Researcher: What surface does this minibinder cover on its target, the 3-isopropylmalate dehydratase small subunit?

The target sequence is: MKDKIKGRVWKFGDDIDTDIIIPGRYLVLTDENELAKHAMEGLDPEFYSKTKEGDIILAGKNFGCGSSREHAPIALKAAGISAVVAESFARIFYRNAINVGFPLLESEKISSSFDEGEEIELDMDKGVLKNERTGKEYKVKKLPEFMLEILNNGGLIPYLKEKLKEEM

The starting binder is: QEEKEEAAEALKEAIKNYEKAQEKALERLKEAKESGLDDEELEEVADESDEERQEAMMEPFRDFMKVFGDSGDDEEMEEFFDEYILQ

This is the structural model for those sequences.
Amino acid sequence: MKDKIKGRVWKFGDDIDTDIIIPGRYLVLTDENELAKHAMEGLDPEFYSKTKEGDIILAGKNFGCGSSREHAPIALKAAGISAVVAESFARIFYRNAINVGFPLLESEKISSSFDEGEEIELDMDKGVLKNERTGKEYKVKKLPEFMLEILNNGGLIPYLKEKLKEEM
Amino acid sequence: QEEKEEAAEALKEAIKNYEKAQEKALERLKEAKESGLDDEELEEVADESDEERQEAMMEPFRDFMKVFGDSGDDEEMEEFFDEYILQ
Repeated sequence: MKDKIKGRVWKFGDDIDTDIIIPGRYLVLTDENELAKHAMEGLDPEFYSKTKEGDIILAGKNFGCGSSREHAPIALKAAGISAVVAESFARIFYRNAINVGFPLLESEKISSSFDEGEEIELDMDKGVLKNERTGKEYKVKKLPEFMLEILNNGGLIPYLKEKLKEEM
Repeated sequence: QEEKEEAAEALKEAIKNYEKAQEKALERLKEAKESGLDDEELEEVADESDEERQEAMMEPFRDFMKVFGDSGDDEEMEEFFDEYILQ
């Protein structure tokens, strides 16, 4: 995973629940590329066709609320979303995103600081989100080192398997 | 030394059980969909399966990190578990 991520803003509000992110009828899908096609279908059925690798979601409070599924962060990641920066995350969604290696970062009122489609750079090491056009920088909460290690390994299970190899 | 070996073996078993539970969860979802359950009902099935998987990993992962973890990360990881896993 890259420490610096460049992409375009996808702007959402509060209470984006997992039904919006990935409808329940698709939970039987095991192929992440098939899941990606239905990412954000509850809000924008054309989301997948519009995303580009590196895009970043900026959202309000309680992103990922509702029912808990690893399918939701998997779908977003596979659709090319490199991270979500939100005011807050639902607890279980946050855990599931870490488990599948999908970065989530907290920042107050970050969504209102940008317009849809603006080009931004996220620096997770420095905890900075930068508007590429204006050069304005906004703080985001840094992730703890162990979480960065889990993300860099692609999720919790890959991380644990690597740690077990080191102790064998 | 013996504690480290026991923690590692417990975690290996937990990972295996987690992966088996993922397969079982998929089978339950497919069966539920074939039975005509709607999106909300399928989500409930997935929620129950997710709780089983996470519960199976919780203690072995915590024990492993206590034995093998970096001392600087232990408190943050315990907070993560208490805040995000156990609830």

Modeller: Its three helices cover a hydrophobic stretch of the target from Leu156 to Leu164, a patch around Tyr94 and Phe146, and more polar ground around Arg25 and Ser67 to Glu70. All structures and effects on binding here are computed predictions, not measurements.

Researcher: Can a binder with Phe68Leu, Asp73Glu and Glu76His out-bind the start?

Modeller: No, it is predicted to tie, so the start stays. Leu68 rests against target Glu167, as phenylalanine does. Residue 73 leaves target Phe146 for the like-charged Glu149, while residue 76 moves from target Pro144 onto Phe146, perhaps compensating.

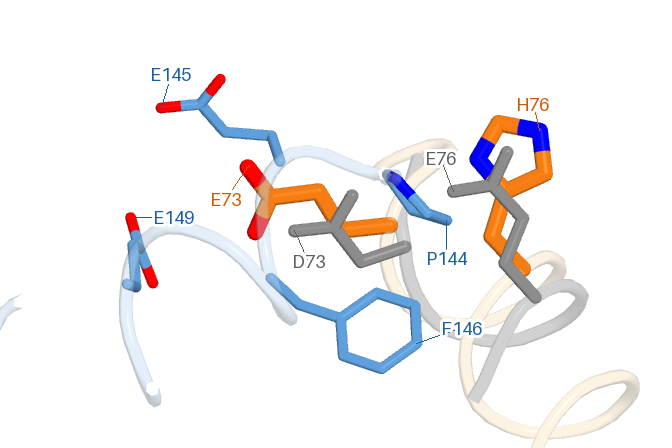
Asp73Glu and Glu76His near target Pro144, Phe146 and Glu149, with old side chains gray, new ones orange and target residues blue. These views use one predicted model apiece and draw its polar contacts as dashes; the text follows the consensus of the predictions, so the two can differ.

Researcher: What would you expect Gln54Arg and Glu83Met to do to binding?

Modeller: Probably nothing, and neither is kept. Residue 54, in helix 2, still lies against target Arg95, now with a like charge. In helix 3, residue 83 loses its backbone hydrogen bond to target Arg91. A new bond from binder Asp50 to target Ser68 may offset these drawbacks.

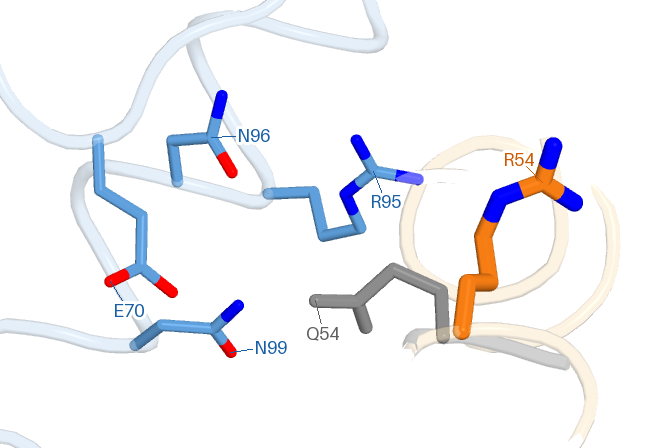
Gln54Arg beside target Arg95, Asn96 and Asn99.

Researcher: Do Leu26Lys, Asp39Glu and Ile85Leu leave binding unchanged?

Modeller: No, predicted binding goes up, making this the best design so far. The longer Glu39 keeps the salt bridge to target Arg25 and adds a hydrogen bond to the Gly24 backbone. Residue 85 goes from leaning on target Arg95 to bonding with it through the backbone, while nestling against Tyr94 and Ile98. Residue 26 lets go of target Val28 and Thr30. Better reach and hydrophobic fit may explain the gain, but no substitution is isolated.

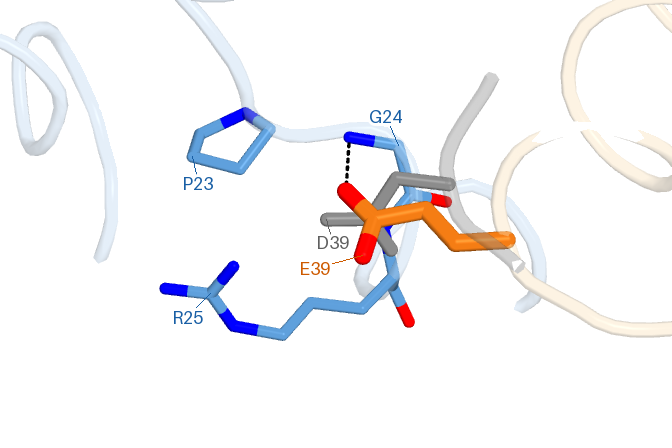
Asp39Glu beside target Pro23, Gly24 and Arg25.

Researcher: Should I expect adding Leu11Arg and Phe64Met to boost binding?

Modeller: No, expect a decline, so both are dropped. Arg11, in helix 1, keeps leucine's target neighbors Leu160 and Leu164 but brings charge to them and to Lys163. Met64 loses the ring's hold on target Lys163 and Leu164, and the binder shifts. This stretch seems to prefer nonpolar cover.

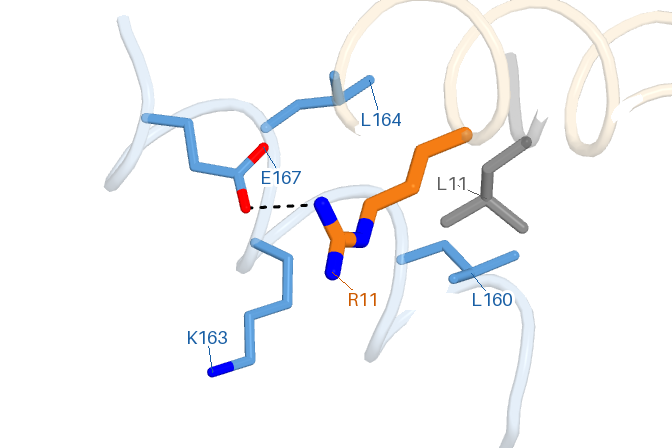
Leu11Arg among target Leu160, Lys163 and Leu164.

Researcher: Which direction does affinity move with Asp47Ala and Phe68Ile?

Modeller: Upward, in the prediction, and both join the best design so far. Ala47 gives up a hydrogen bond to the target's Ser68 backbone and only grazes that loop. Ile68 touches target Lys163 as well as Glu167, and binder Lys4 gains a salt bridge to the latter. The benefit could lie there, or in no longer having to strip water from an aspartate.

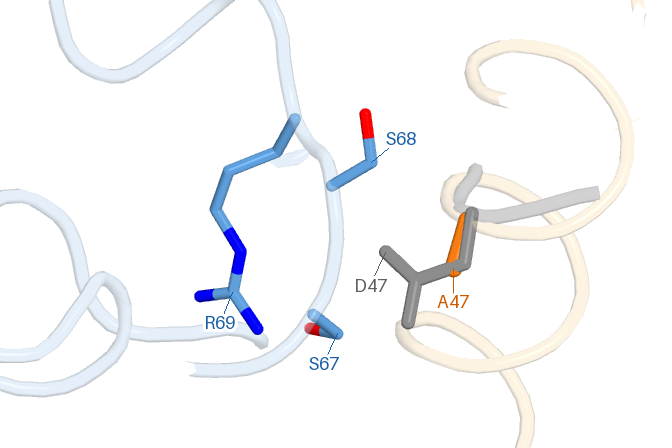
Asp47Ala beside target Ser67, Ser68 and Arg69.

Researcher: Can Gln22Thr with Met58Leu out-bind that design?

Modeller: No, it ties in the model and is set aside. The shorter Thr22 loses the hydrogen bond to target Glu70, and Leu58 loses methionine's contact with target Arg95. Neither contact appears essential.

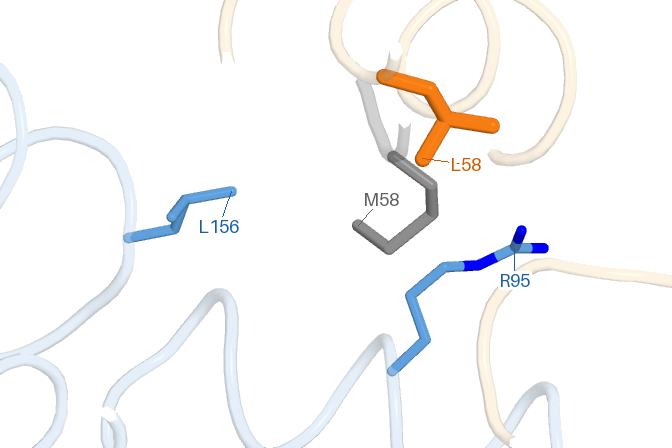
Met58Leu with target Arg95 and Leu156.

Researcher: What would you expect from Glu19Phe, Glu43Asp and Phe64Tyr?

Modeller: Probably weaker binding, so none is kept. Phe19 trades a salt bridge with target Lys161 for contact with Ile157. Asp43 still pairs with target Arg69 but no longer reaches Gly24. Tyr64 adds hydrogen bonds to target Lys163 and Glu167, while binder Lys4 loses one. The lost charge pair and packing may outweigh those additions.

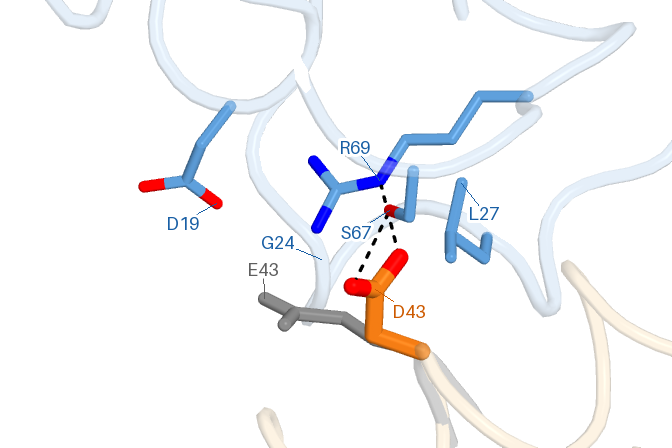
Glu43Asp near target Gly24, Ser67 and Arg69.

Researcher: Do Gln54His and Leu85Met leave binding unchanged?

Modeller: Yes, predicted binding is about the same, and neither carries forward. His54 lacks glutamine's hydrogen bonds to target Asn96 and Asn99, and Met85 leaves target Tyr94 and Ile98. Both rest on target Arg95. The contacts don't explain why these losses are tolerated.

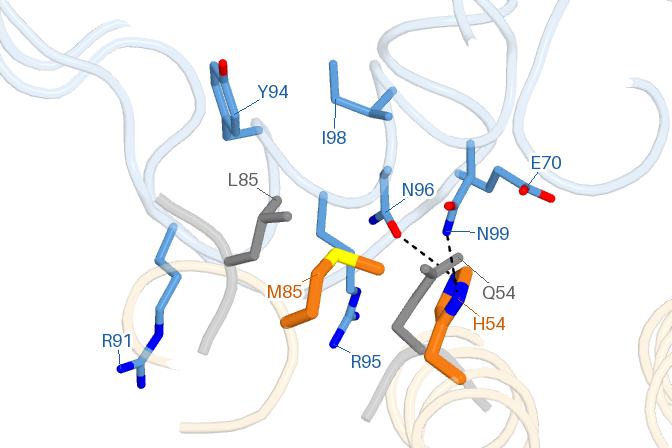
Gln54His and Leu85Met around target Tyr94, Arg95, Asn96, Ile98 and Asn99.

Researcher: Should I expect a boost from Ile15Leu and Phe80Met?

Modeller: No, a decline is predicted, and the pair is discarded. Binder Phe80 spans target Tyr94, Pro144, Phe146 and Met147, whereas methionine holds only Phe146. Leu15 stays on target Ile157 and exchanges Lys161 for Leu160. Losing the broad ring is a plausible cause.

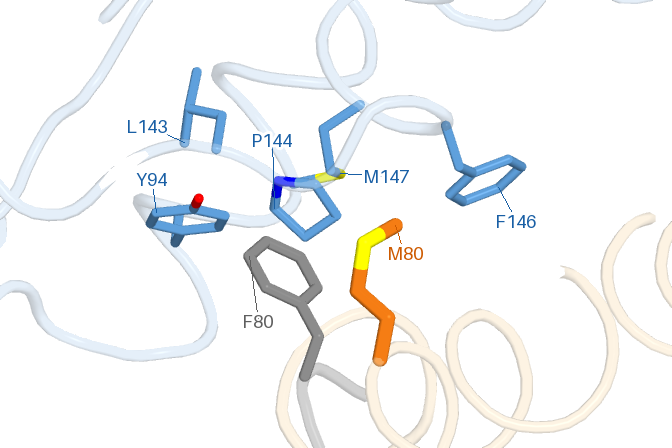
Phe80Met against target Tyr94, Pro144, Phe146 and Met147.

Researcher: Which way does affinity move with Glu19Lys and Glu39Lys?

Modeller: Downward, by prediction, so both glutamates stay. Lys19 faces target Lys161 with a like charge where there was a salt bridge. Lys39 loses target Arg25 and pairs with Asp19 instead, which apparently cannot make up for the two reversals.

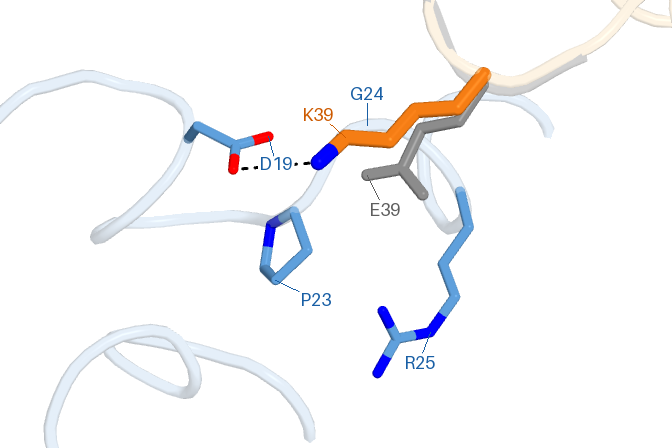
Glu39Lys near target Asp19, Gly24 and Arg25.

Researcher: Can Leu29Lys, Phe61Leu and Glu83Met beat the best design so far?

Modeller: No, the variant is predicted to fall far short and is dropped. Lys29 only brushes target Leu27, where leucine sits snugly. Leu61 keeps target Leu156 and Leu160 but loses Phe146 and Ile150. Met83 forfeits a salt bridge to target Lys141 and the bond to Arg91. Glu83Met is part of an earlier tie, so I suspect the lost hydrophobic packing more.

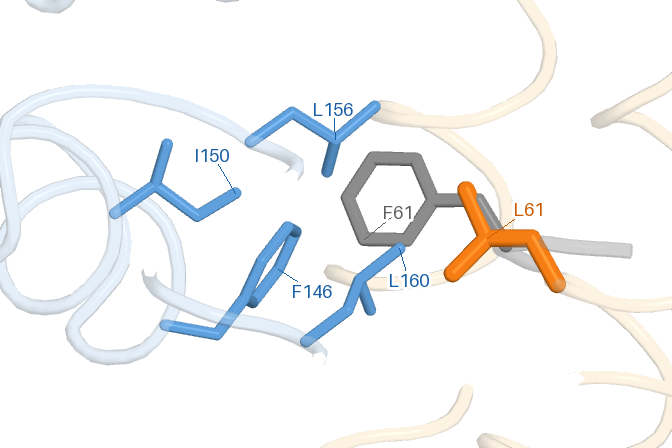
Phe61Leu among target Phe146, Ile150, Leu156 and Leu160.

Researcher: What should Lys33Val and Phe80Val do to binding, if anything?

Modeller: I expect them to weaken it, so neither stays. Val33 touches target Val28 just as lysine does. Val80 retains much of the ring's patch but misses target Tyr94, as Met80 does, again suggesting that this site needs a large side chain.

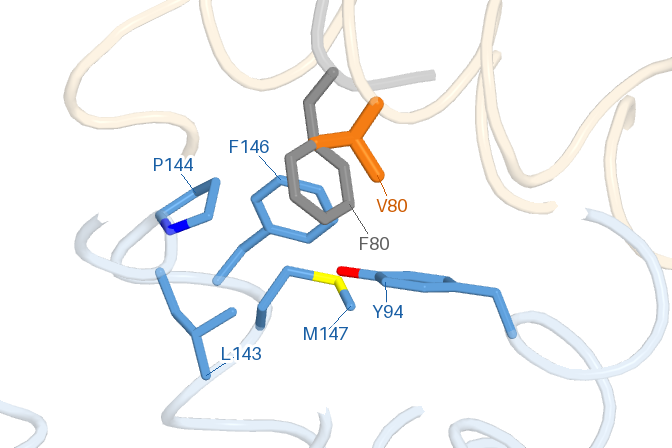
Phe80Val with target Tyr94, Pro144, Phe146 and Met147.

Researcher: Do Leu11Phe, Tyr84Arg and Leu86Tyr leave binding unchanged?

Modeller: No, modelled binding drops sharply, and all are rejected. Binder Tyr84 lies against target Tyr94 and hydrogen-bonds to Glu106 and Lys141, while arginine finds no lasting partner. Phe11 keeps leucine's contacts, and Tyr86, in the binder's tail, swaps a backbone bond for packing against target Arg91, Ile92 and Arg95. Losing Tyr84 looks costly, though the other substitutions may contribute.

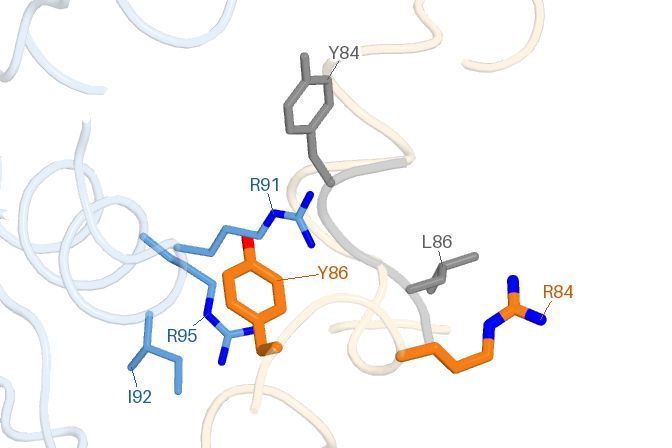
Leu86Tyr and Tyr84Arg with target Arg91, Ile92 and Arg95, the old binder laid onto the new pose.

Researcher: Should Ala46Thr, Glu51Gln and Leu86Met boost binding?

Modeller: No, expect no change, so the design stays as it is. The larger Thr46 reaches target Leu27 and Arg69, but Gln51 loosens from target Ser68 and Ile92, and Met86 loses the backbone bond to target Arg91. Gains and losses may cancel.

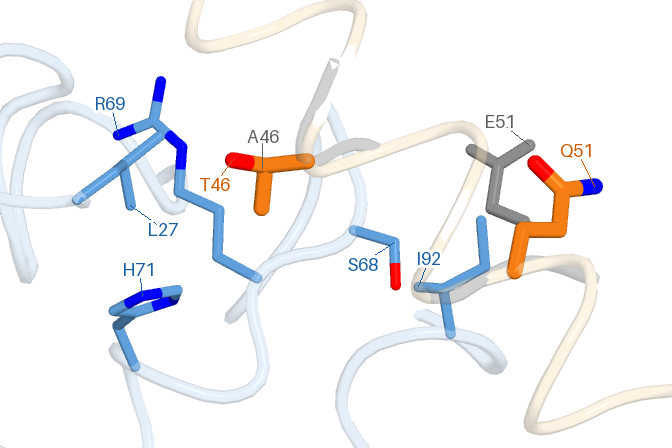
Ala46Thr and Glu51Gln near target Leu27, Ser68, Arg69 and Ile92.

Researcher: Where does affinity go with Glu5Asp, Leu11Arg and Leu85Ile?

Modeller: Steeply downward in the prediction, so none is adopted. Arg11 gains a salt bridge to target Glu167 but leaves Leu164, and binder Lys4 loses its own bridge to that glutamate. Ile85 withdraws from target Tyr94 and Ile98, while Asp5 loses just a glancing touch on target Met168. The new charge pair seems merely to replace an old one as packing is lost.

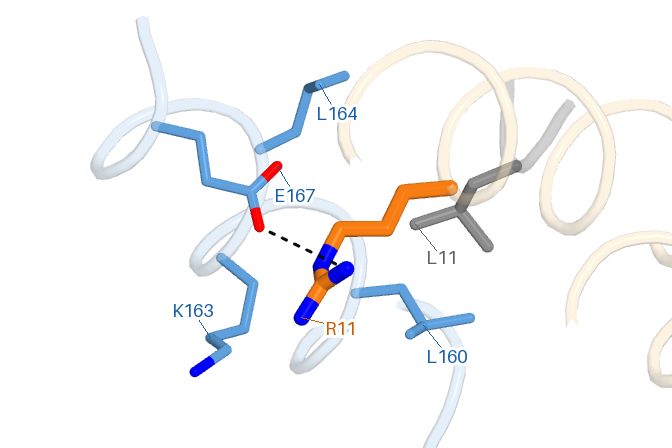
Leu11Arg with target Leu160, Lys163, Leu164 and Glu167, the old binder laid onto the new pose.

Researcher: Can Leu11Phe with Ala47Gln out-bind the best design so far?

Modeller: No, its predicted binding is far weaker, and it is discarded. Phe11 touches target Leu160 but loses Leu164, and binder Lys4 and Ile15 also lose contacts. Gln47 restores a hydrogen bond to the target's Ser68 backbone. Extra bulk at either position may disturb the fit.

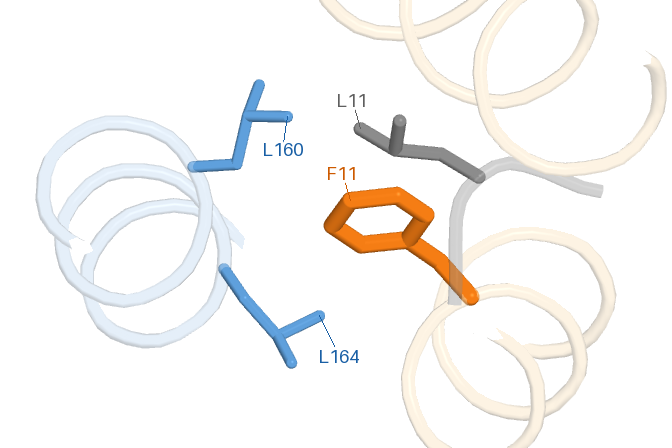
Leu11Phe beside target Leu160 and Leu164.

Researcher: What would you expect of Gln22Arg, Glu43Met and Asp50Arg?

Modeller: Probably much weaker binding, so nothing from this round is kept. Arg22 turns a hydrogen bond with target Glu70 into a salt bridge, but Met43 loses the bridge to target Arg69. Arg50 bonds to target Ser68 in place of aspartate's bonds to the Arg69 and Glu70 backbone. That loop appears to favor acids at these two binder positions.

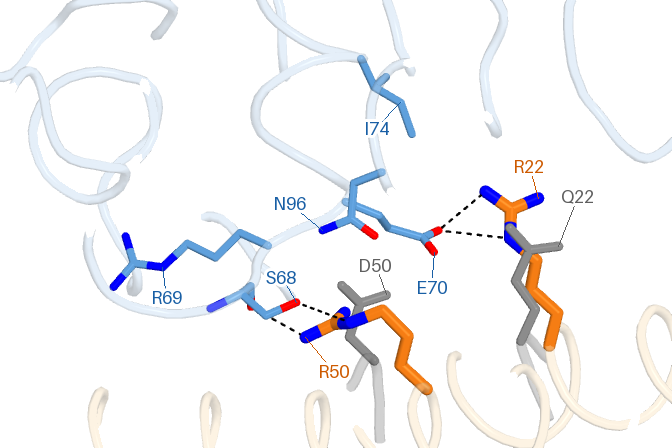
Asp50Arg and Gln22Arg around target Ser68, Arg69 and Glu70.

Researcher: Which design comes out best overall?

Modeller: The one carrying Leu26Lys, Asp39Glu, Asp47Ala, Phe68Ile and Ile85Leu. It is predicted to bind far better than the start, with a confidently modelled interface.

Its sequence is: QEEKEEAAEALKEAIKNYEKAQEKAKERLKEAKESGLDEEELEEVAAESDEERQEAMMEPFRDFMKVIGDSGDDEEMEEFFDEYLLQ

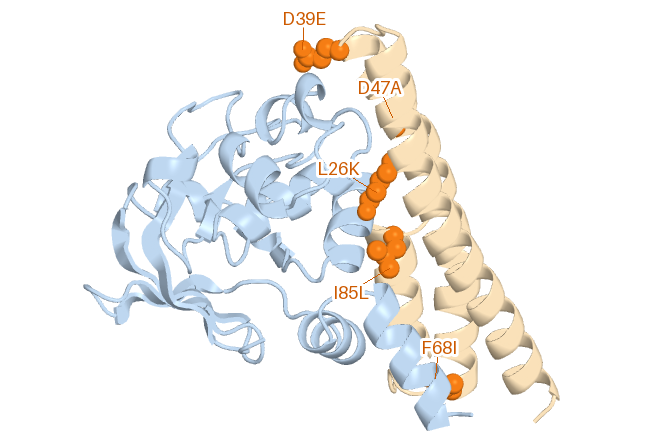
The whole final complex, with the target pale blue, the binder pale orange and side chains that differ from the start as orange spheres.

Researcher: What does this target want from a binder?

Modeller: Substitutions come in groups, so each position's role is an inference. The predictions favor nonpolar cover over the target's Leu156 to Leu164 stretch, from binder Leu11, Ile15, Phe61 and Phe64, with Ile68 alongside. They favor large aromatics at binder 80 and 84 against target Tyr94, supported by leucine at 85, and leucine at binder 29 against target Leu27.

Among polar contacts, they favor glutamates at binder 19, 39 and 43, facing target Lys161, Arg25 and Arg69. Beside the target's Ser67 to Glu70 loop, they favor aspartate at binder 50 and a small alanine at 47, while binder 54 and 58 seem more tolerant.

They argue against charge or extra bulk at binder 11, shrinking the rings at 61, 64 and 80, replacing Tyr84 with arginine, and removing or reversing those acidic charges. A new hydrogen bond or salt bridge should not be expected to repay lost hydrophobic packing here.